Antibody substitutions against a glycosyltransferase 28 domain-containing protein

The target is a glycosyltransferase 28 domain-containing protein from Gammaproteobacteria, possibly one domain of it: MIFVTVGTYNFDILIMQIDKLVGEGFFTGEKVLCQIGSGEYEPKNCEYIRYADSLQSFYDDADFIICHGGTGSTSDCIRKEKPFISVANVALTDNHQTEFLNALSSEIEFIWTDDPEKIVTLYELAKTKVSLNKIDTLFDDLNVFIAR

The starting antibody Fv, numbered sequentially along each chain, is: VH: QVQLQQSDAELVKPGASVKISCKASGYTFTFYPIHWAKQKPEQGLEWIGYIRPRRGDTKYNEKFKGKATLTADKSSSTAYMQLNSLTSEDSAVYFCKRGNFEHWGQGTTLTVSS VL: DIQMTQSPASLSVSVGETVTITCRASENINNQLAWYQQKQGKSPQLLVYAAKELLDGVPSRFSGSGSGTQYSLKINSLQSEDFGSYYCQHYYDTPFTFGGGTRLEIK

Predicted complex (target, then binder):
Amino acid sequence: MIFVTVGTYNFDILIMQIDKLVGEGFFTGEKVLCQIGSGEYEPKNCEYIRYADSLQSFYDDADFIICHGGTGSTSDCIRKEKPFISVANVALTDNHQTEFLNALSSEIEFIWTDDPEKIVTLYELAKTKVSLNKIDTLFDDLNVFIAR
Amino acid sequence: QVQLQQSDAELVKPGASVKISCKASGYTFTFYPIHWAKQKPEQGLEWIGYIRPRRGDTKYNEKFKGKATLTADKSSSTAYMQLNSLTSEDSAVYFCKRGNFEHWGQGTTLTVSS
Amino acid sequence: DIQMTQSPASLSVSVGETVTITCRASENINNQLAWYQQKQGKSPQLLVYAAKELLDGVPSRFSGSGSGTQYSLKINSLQSEDFGSYYCQHYYDTPFTFGGGTRLEIK
């Protein structure tokens, strides 16, 4: 399963891109579930939810994750050693997600973008990448609270 | 513009094999599967299977396992379907298609005749 | 395997009439259904995807509806260029089976 998560805020441009790719058959052979938060766009080609009490079971069941660039979502993917892409929501105040992902990427190798259209070029690379086993130690040392 | 150009019509004898090509342009060939379908005269369409060109992995309709073999050449952006042990029941138009629904090739007519 | 039952198999109608073609899936296909138009000697052409989504450039007289196992294509105020064959196909789970087709002929 591919799990797409945007947290509690609107990230329609990501959900629209994922929905387009599902409809075109880019994810053929995979089930896609979108967690869309407060978004106005409802996927037409895959299943979706808005909120859940906990996303942990969705992370655990996923073979691949596409998450928004929030600190919590990105760190959960790294800690769980899941293949993923983190996508900065640049519509949020002051581009904090972009700053967070850029700073984190200087210490940990992972796949991220601020452009949902680049998912098509990043997906196959991201499927083969798993974060380093020292993530919790490095994450604590980096003090990465800025993007919260 | 997405385009799928199929190979020319084939006239073959029973028991032979044929390899039909589907050359893709206007998009990145490795991003989407190529599906194949069969249409006999005055009959409906049958889904044969797909190939994902990046890894070469396939999925077949059980009816066509052993009859059809799907391959892809990334360097030429071309998908192939080989049909083996041909009989008159294999006489049809064969289509390739990119992805789930949009962008079809023009079709390749296969005639199996003694 | 998911079976698609399409009806009617053929239909003879006049320009200006309203036509409805139906497809029934043997299982829930979660709106993952396409409608195609096929002219004699041509490849199928997409009209509708995701059961209800009209492809850009397709005339608004075409509309898709339905959910679960029951789906329909409606053509309002039929035009002369609408005659030909129509097929549904699901893309929910393999094999991605087609409906048997509907031949739409001028009366």

All structures and binding changes here are computational predictions, and none has been checked by experiment.

Q: What does VL Q32R, in CDR-L1, do to the starting design?

A: Predicted affinity increases. The glutamine only grazes target N45, whereas arginine hydrogen-bonds to its backbone and packs against target N45 and C46. The longer reach probably outweighs the loss of packing between VL A50 and target K44. This becomes the working design.

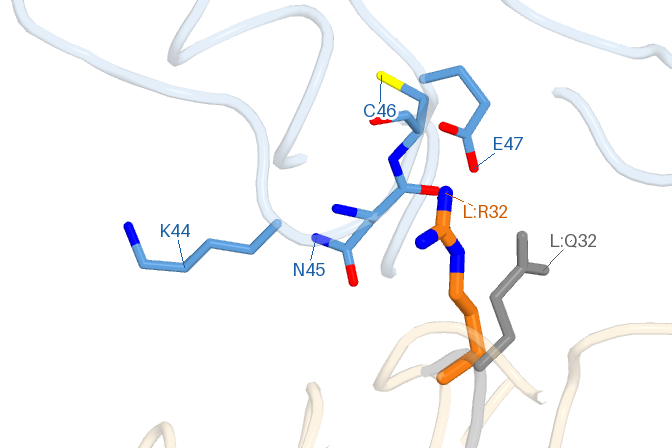
VL Q32R near target K44, N45, C46 and E47, with the old side chain gray, the new one orange and the target blue. In every panel, a dashed line is a polar contact in that particular model; the text counts only contacts that most of the models share.

Q: What about arginine in CDR-H1, with VH Y32R?

A: The calculation strongly disfavors it. The tyrosine hydrogen-bonds to target E24 and packs against E24, G25 and F26, while the variant has no reliable binding pose. Arginine could pair with glutamate in principle, but apparently cannot replace the ring. Tyrosine stays.

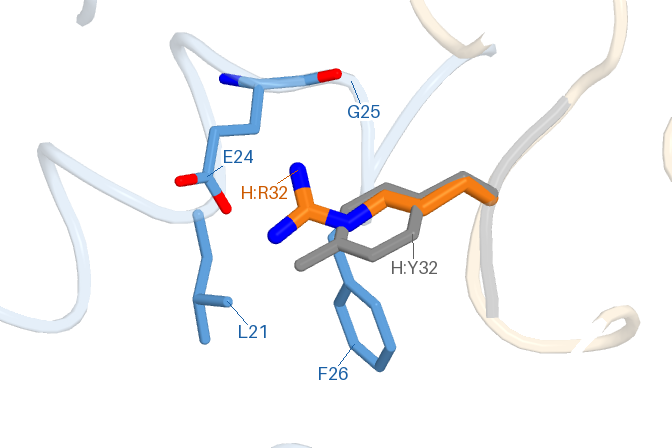
VH Y32R overlaid on the earlier pose, with target L21, E24, G25 and F26.

Q: How does VH F31T + R52W + F101L fare?

A: Predicted affinity decreases sharply, and the set is dropped. VH F31 lies against target F26, V120 and T121, VH R52 hydrogen-bonds to the backbone of target T28, and VH F101 rests on target G23. Replacing them leaves no dependable pose, though no single substitution can be blamed.

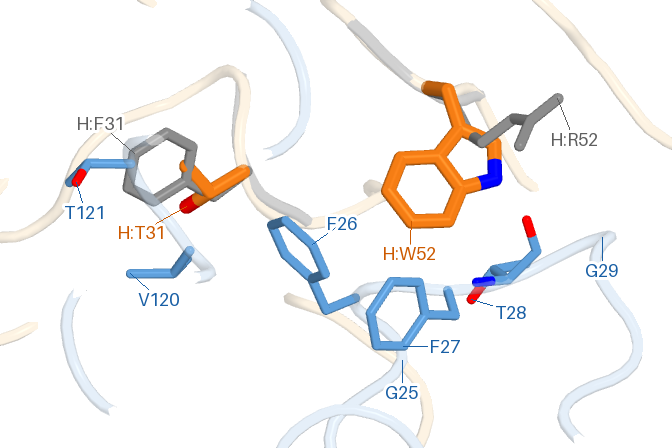
VH R52W and F31T overlaid on the earlier pose, with target G25 to G29, V120 and T121.

Q: What follows from VH F31Y + G99N + N100Y?

A: The combination is predicted to impair binding severely and is discarded. In CDR-H3, VH G99 just brushes target E24, and VH N100 hydrogen-bonds to the backbone of target V22, G23 and E24. Larger residues might crowd this close approach, but the complex is too uncertain to tell, and VH F31 changes too.

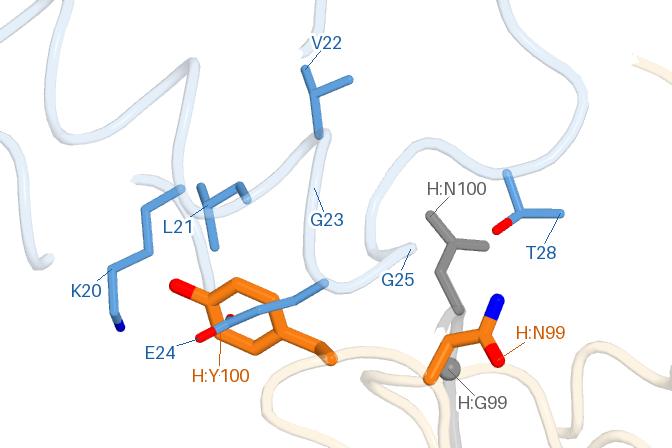
VH N100Y and G99N overlaid on the earlier pose, with target K20 to G25 and T28.

Q: And VH F31M alone?

A: It is heavily disfavored by the calculation, so phenylalanine remains. No credible pose is found. Methionine is hydrophobic but flexible, which suggests that the patch around target F26 and V120 prefers a flat, rigid ring.

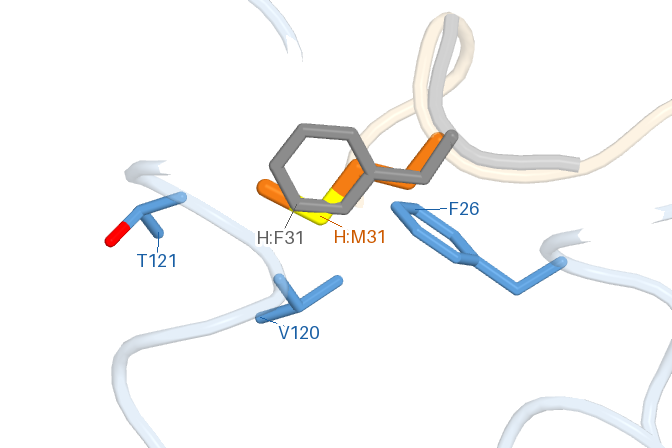
VH F31M with target F26, V120 and T121.

Q: Where does VH R54S + VL R32E + VL E53F lead?

A: To a large decrease in predicted affinity, and the working design stands. Serine cannot keep the salt bridge from VH R54 to target E124. The set also replaces VL E53, which packs on target K44, and reverses the charge at VL 32, near the acidic target E47. Any of these could explain the lack of a trustworthy pose.

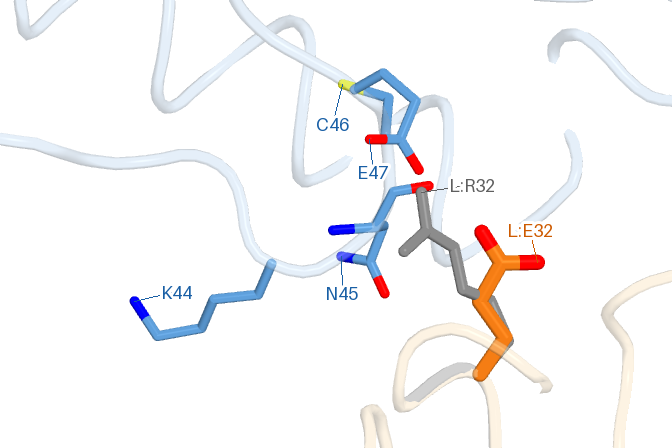
VL R32E overlaid on the earlier pose, with target K44, N45, C46 and E47.

Q: What happens with VH P33T, in CDR-H1?

A: Binding is predicted to be greatly impaired, so proline is kept. It packs against target T28, whereas the threonine variant cannot be placed with confidence. Proline restricts the backbone and may also hold the neighboring aromatic residues in position.

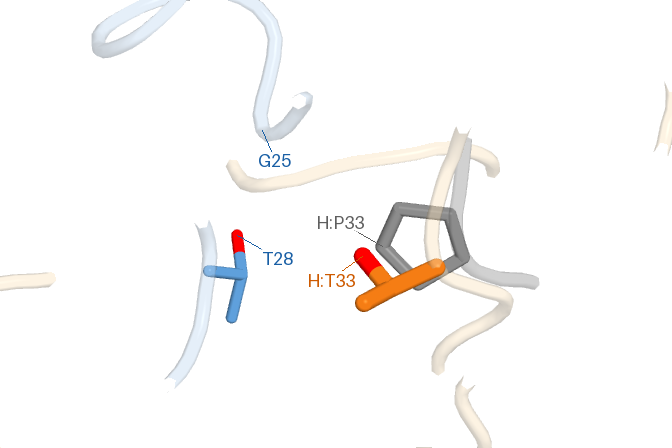
VH P33T with target G25 and T28.

Q: What is the effect of VH F101G, in CDR-H3?

A: Predicted affinity decreases steeply, and the substitution is rejected. The ring covers target G23, where the absence of a side chain leaves backbone accessible. A glycine in the binder removes that cover and may loosen the loop, plausibly explaining why no reliable pose emerges.

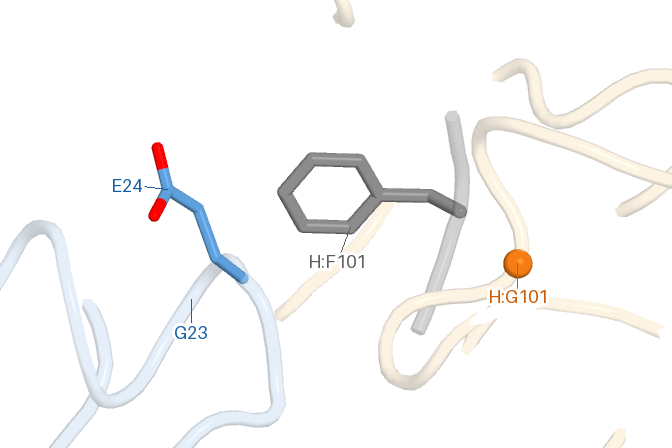
VH F101G with target G23 and E24.

Q: How about VH P33A + Y50S + R54L?

A: The calculation weighs heavily against this set, and it is left behind. VH P33 and Y50 both pack on target T28 and both shrink, while leucine lacks the charge to pair with target E124. The pose becomes uncertain, and the individual effects cannot be separated.

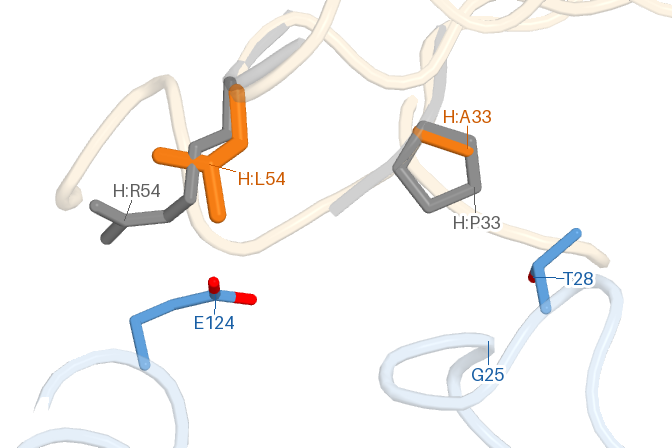
VH R54L and P33A overlaid on the earlier pose, with target G25, T28 and E124.

Q: What does VH F31Y do by itself?

A: It is predicted to improve binding and joins the working design. Tyrosine keeps the ring against target F26 and V120 but loses contact with T121, so the contacts do not explain the gain. The result does suggest that the earlier setback with this substitution involved VH G99N, N100Y or both.

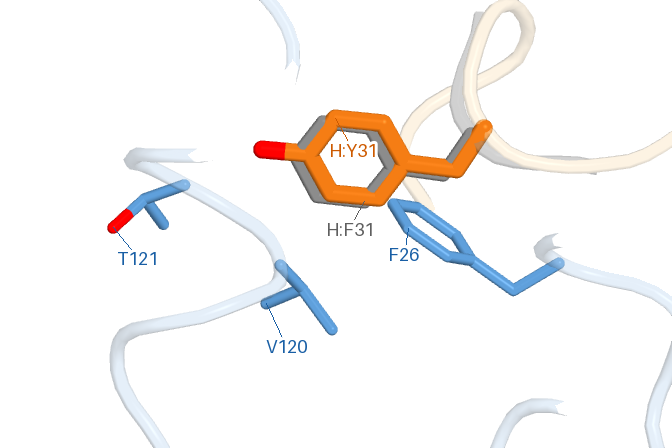
VH F31Y with target F26, V120 and T121.

Q: What comes of VH F101Y + VL N31K + VL T94V?

A: The calculation favors this round, and all three are carried forward. Tyrosine preserves the packing on target G23 and adds a hydrogen bond to its backbone. Neither VL position makes steady target contact before or after, and VL N30 loses a hydrogen bond to target E47. The new hydroxyl is a plausible contributor, but it is not tested alone.

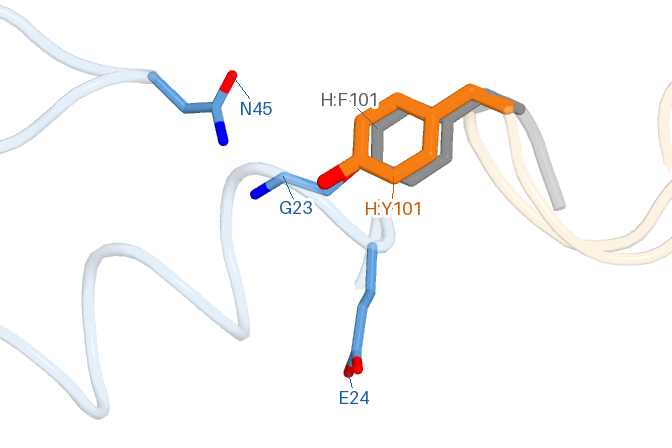
VH F101Y with target G23, E24 and N45.

Q: What about VL E53D, in CDR-L2?

A: Predicted affinity decreases, so glutamate stays. Aspartate still packs on target K44 and adds a salt bridge to it, and VH N100 regains a backbone hydrogen bond to target E24. However, VL A50 loses its packing on K44, which had returned in the working design. That loss may matter, but the contacts give no clear explanation: an added salt bridge need not mean a better design.

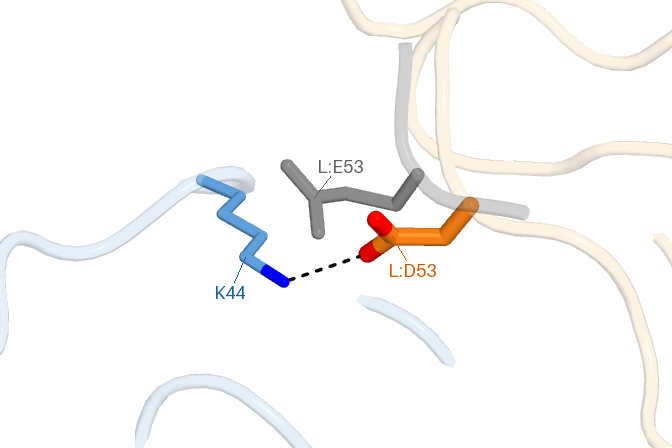
VL E53D with target K44.

Q: How does VL R32K compare?

A: It is predicted to impair binding markedly, and arginine is retained. In the working design, arginine also forms a salt bridge with target E47. Lysine keeps the backbone hydrogen bond to target N45 but loses that bridge and the packing on N45 and C46, while VL Y91 loses its hydrogen bond to N45. Arginine's broad guanidinium group seems to supply more than charge.

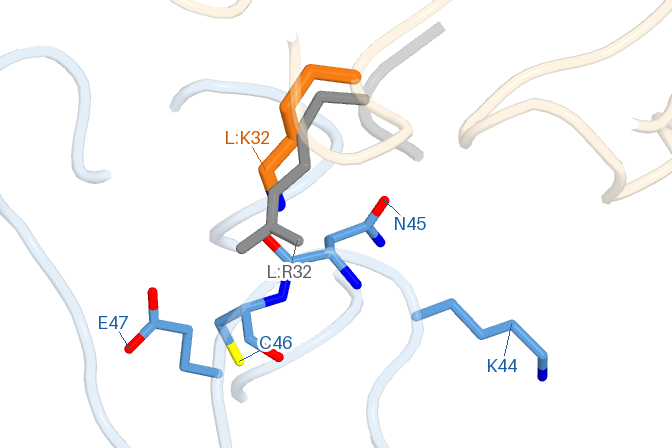
VL R32K with target K44, N45, C46 and E47.

Q: And VL R32Y?

A: This is strongly disfavored by the calculation and is not adopted. No convincing pose remains. Tyrosine offers a flat surface, but it cannot form a salt bridge with target E47 and may be too rigid to fit along N45 and C46.

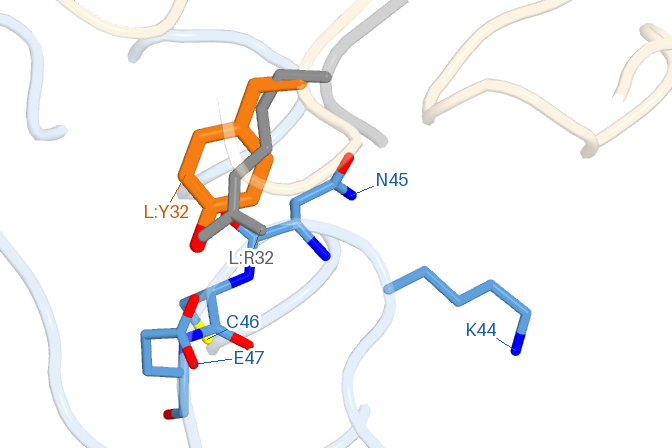
VL R32Y with target K44, N45, C46 and E47.

The best design overall carries VH F31Y + F101Y and VL N31K + Q32R + T94V. Its predicted binding is far better than that of the start, and its interface is modelled with confidence: VH: QVQLQQSDAELVKPGASVKISCKASGYTFTYYPIHWAKQKPEQGLEWIGYIRPRRGDTKYNEKFKGKATLTADKSSSTAYMQLNSLTSEDSAVYFCKRGNYEHWGQGTTLTVSS VL: DIQMTQSPASLSVSVGETVTITCRASENINKRLAWYQQKQGKSPQLLVYAAKELLDGVPSRFSGSGSGTQYSLKINSLQSEDFGSYYCQHYYDVPFTFGGGTRLEIK

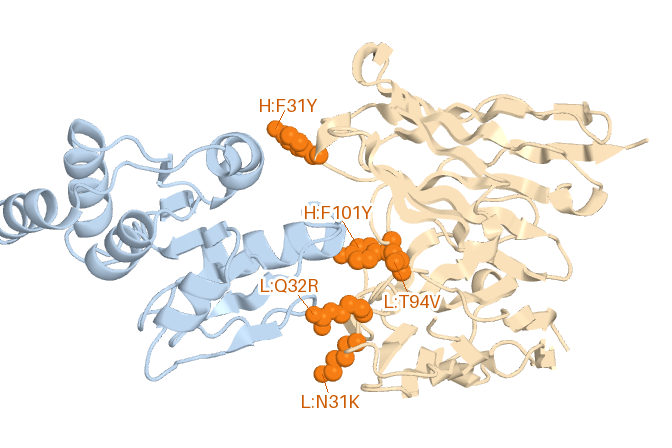
The whole final complex, with the target pale blue, the binder pale orange and the side chains that differ from the start as orange spheres.

For this target, the predictions favor aromatic rings against the stretch from G23 to F26: tyrosine at VH 31, 32 and 101, with proline at VH 33. They favor arginine at VL 32, reaching target N45, C46 and E47, and glutamate over aspartate at VL 53, beside target K44. The modelled interface also uses VH N100 and R52 to hydrogen-bond to target backbone, VH Y50 to pack on target T28 and VH R54 to pair with target E124, although these are changed only in combinations. VL A50 and Y91 add contacts with target K44 and N45.

The calculations argue against removing the rings at VH 31, 32 or 101, replacing VH P33, or assuming that a residue of the same charge will serve equally well.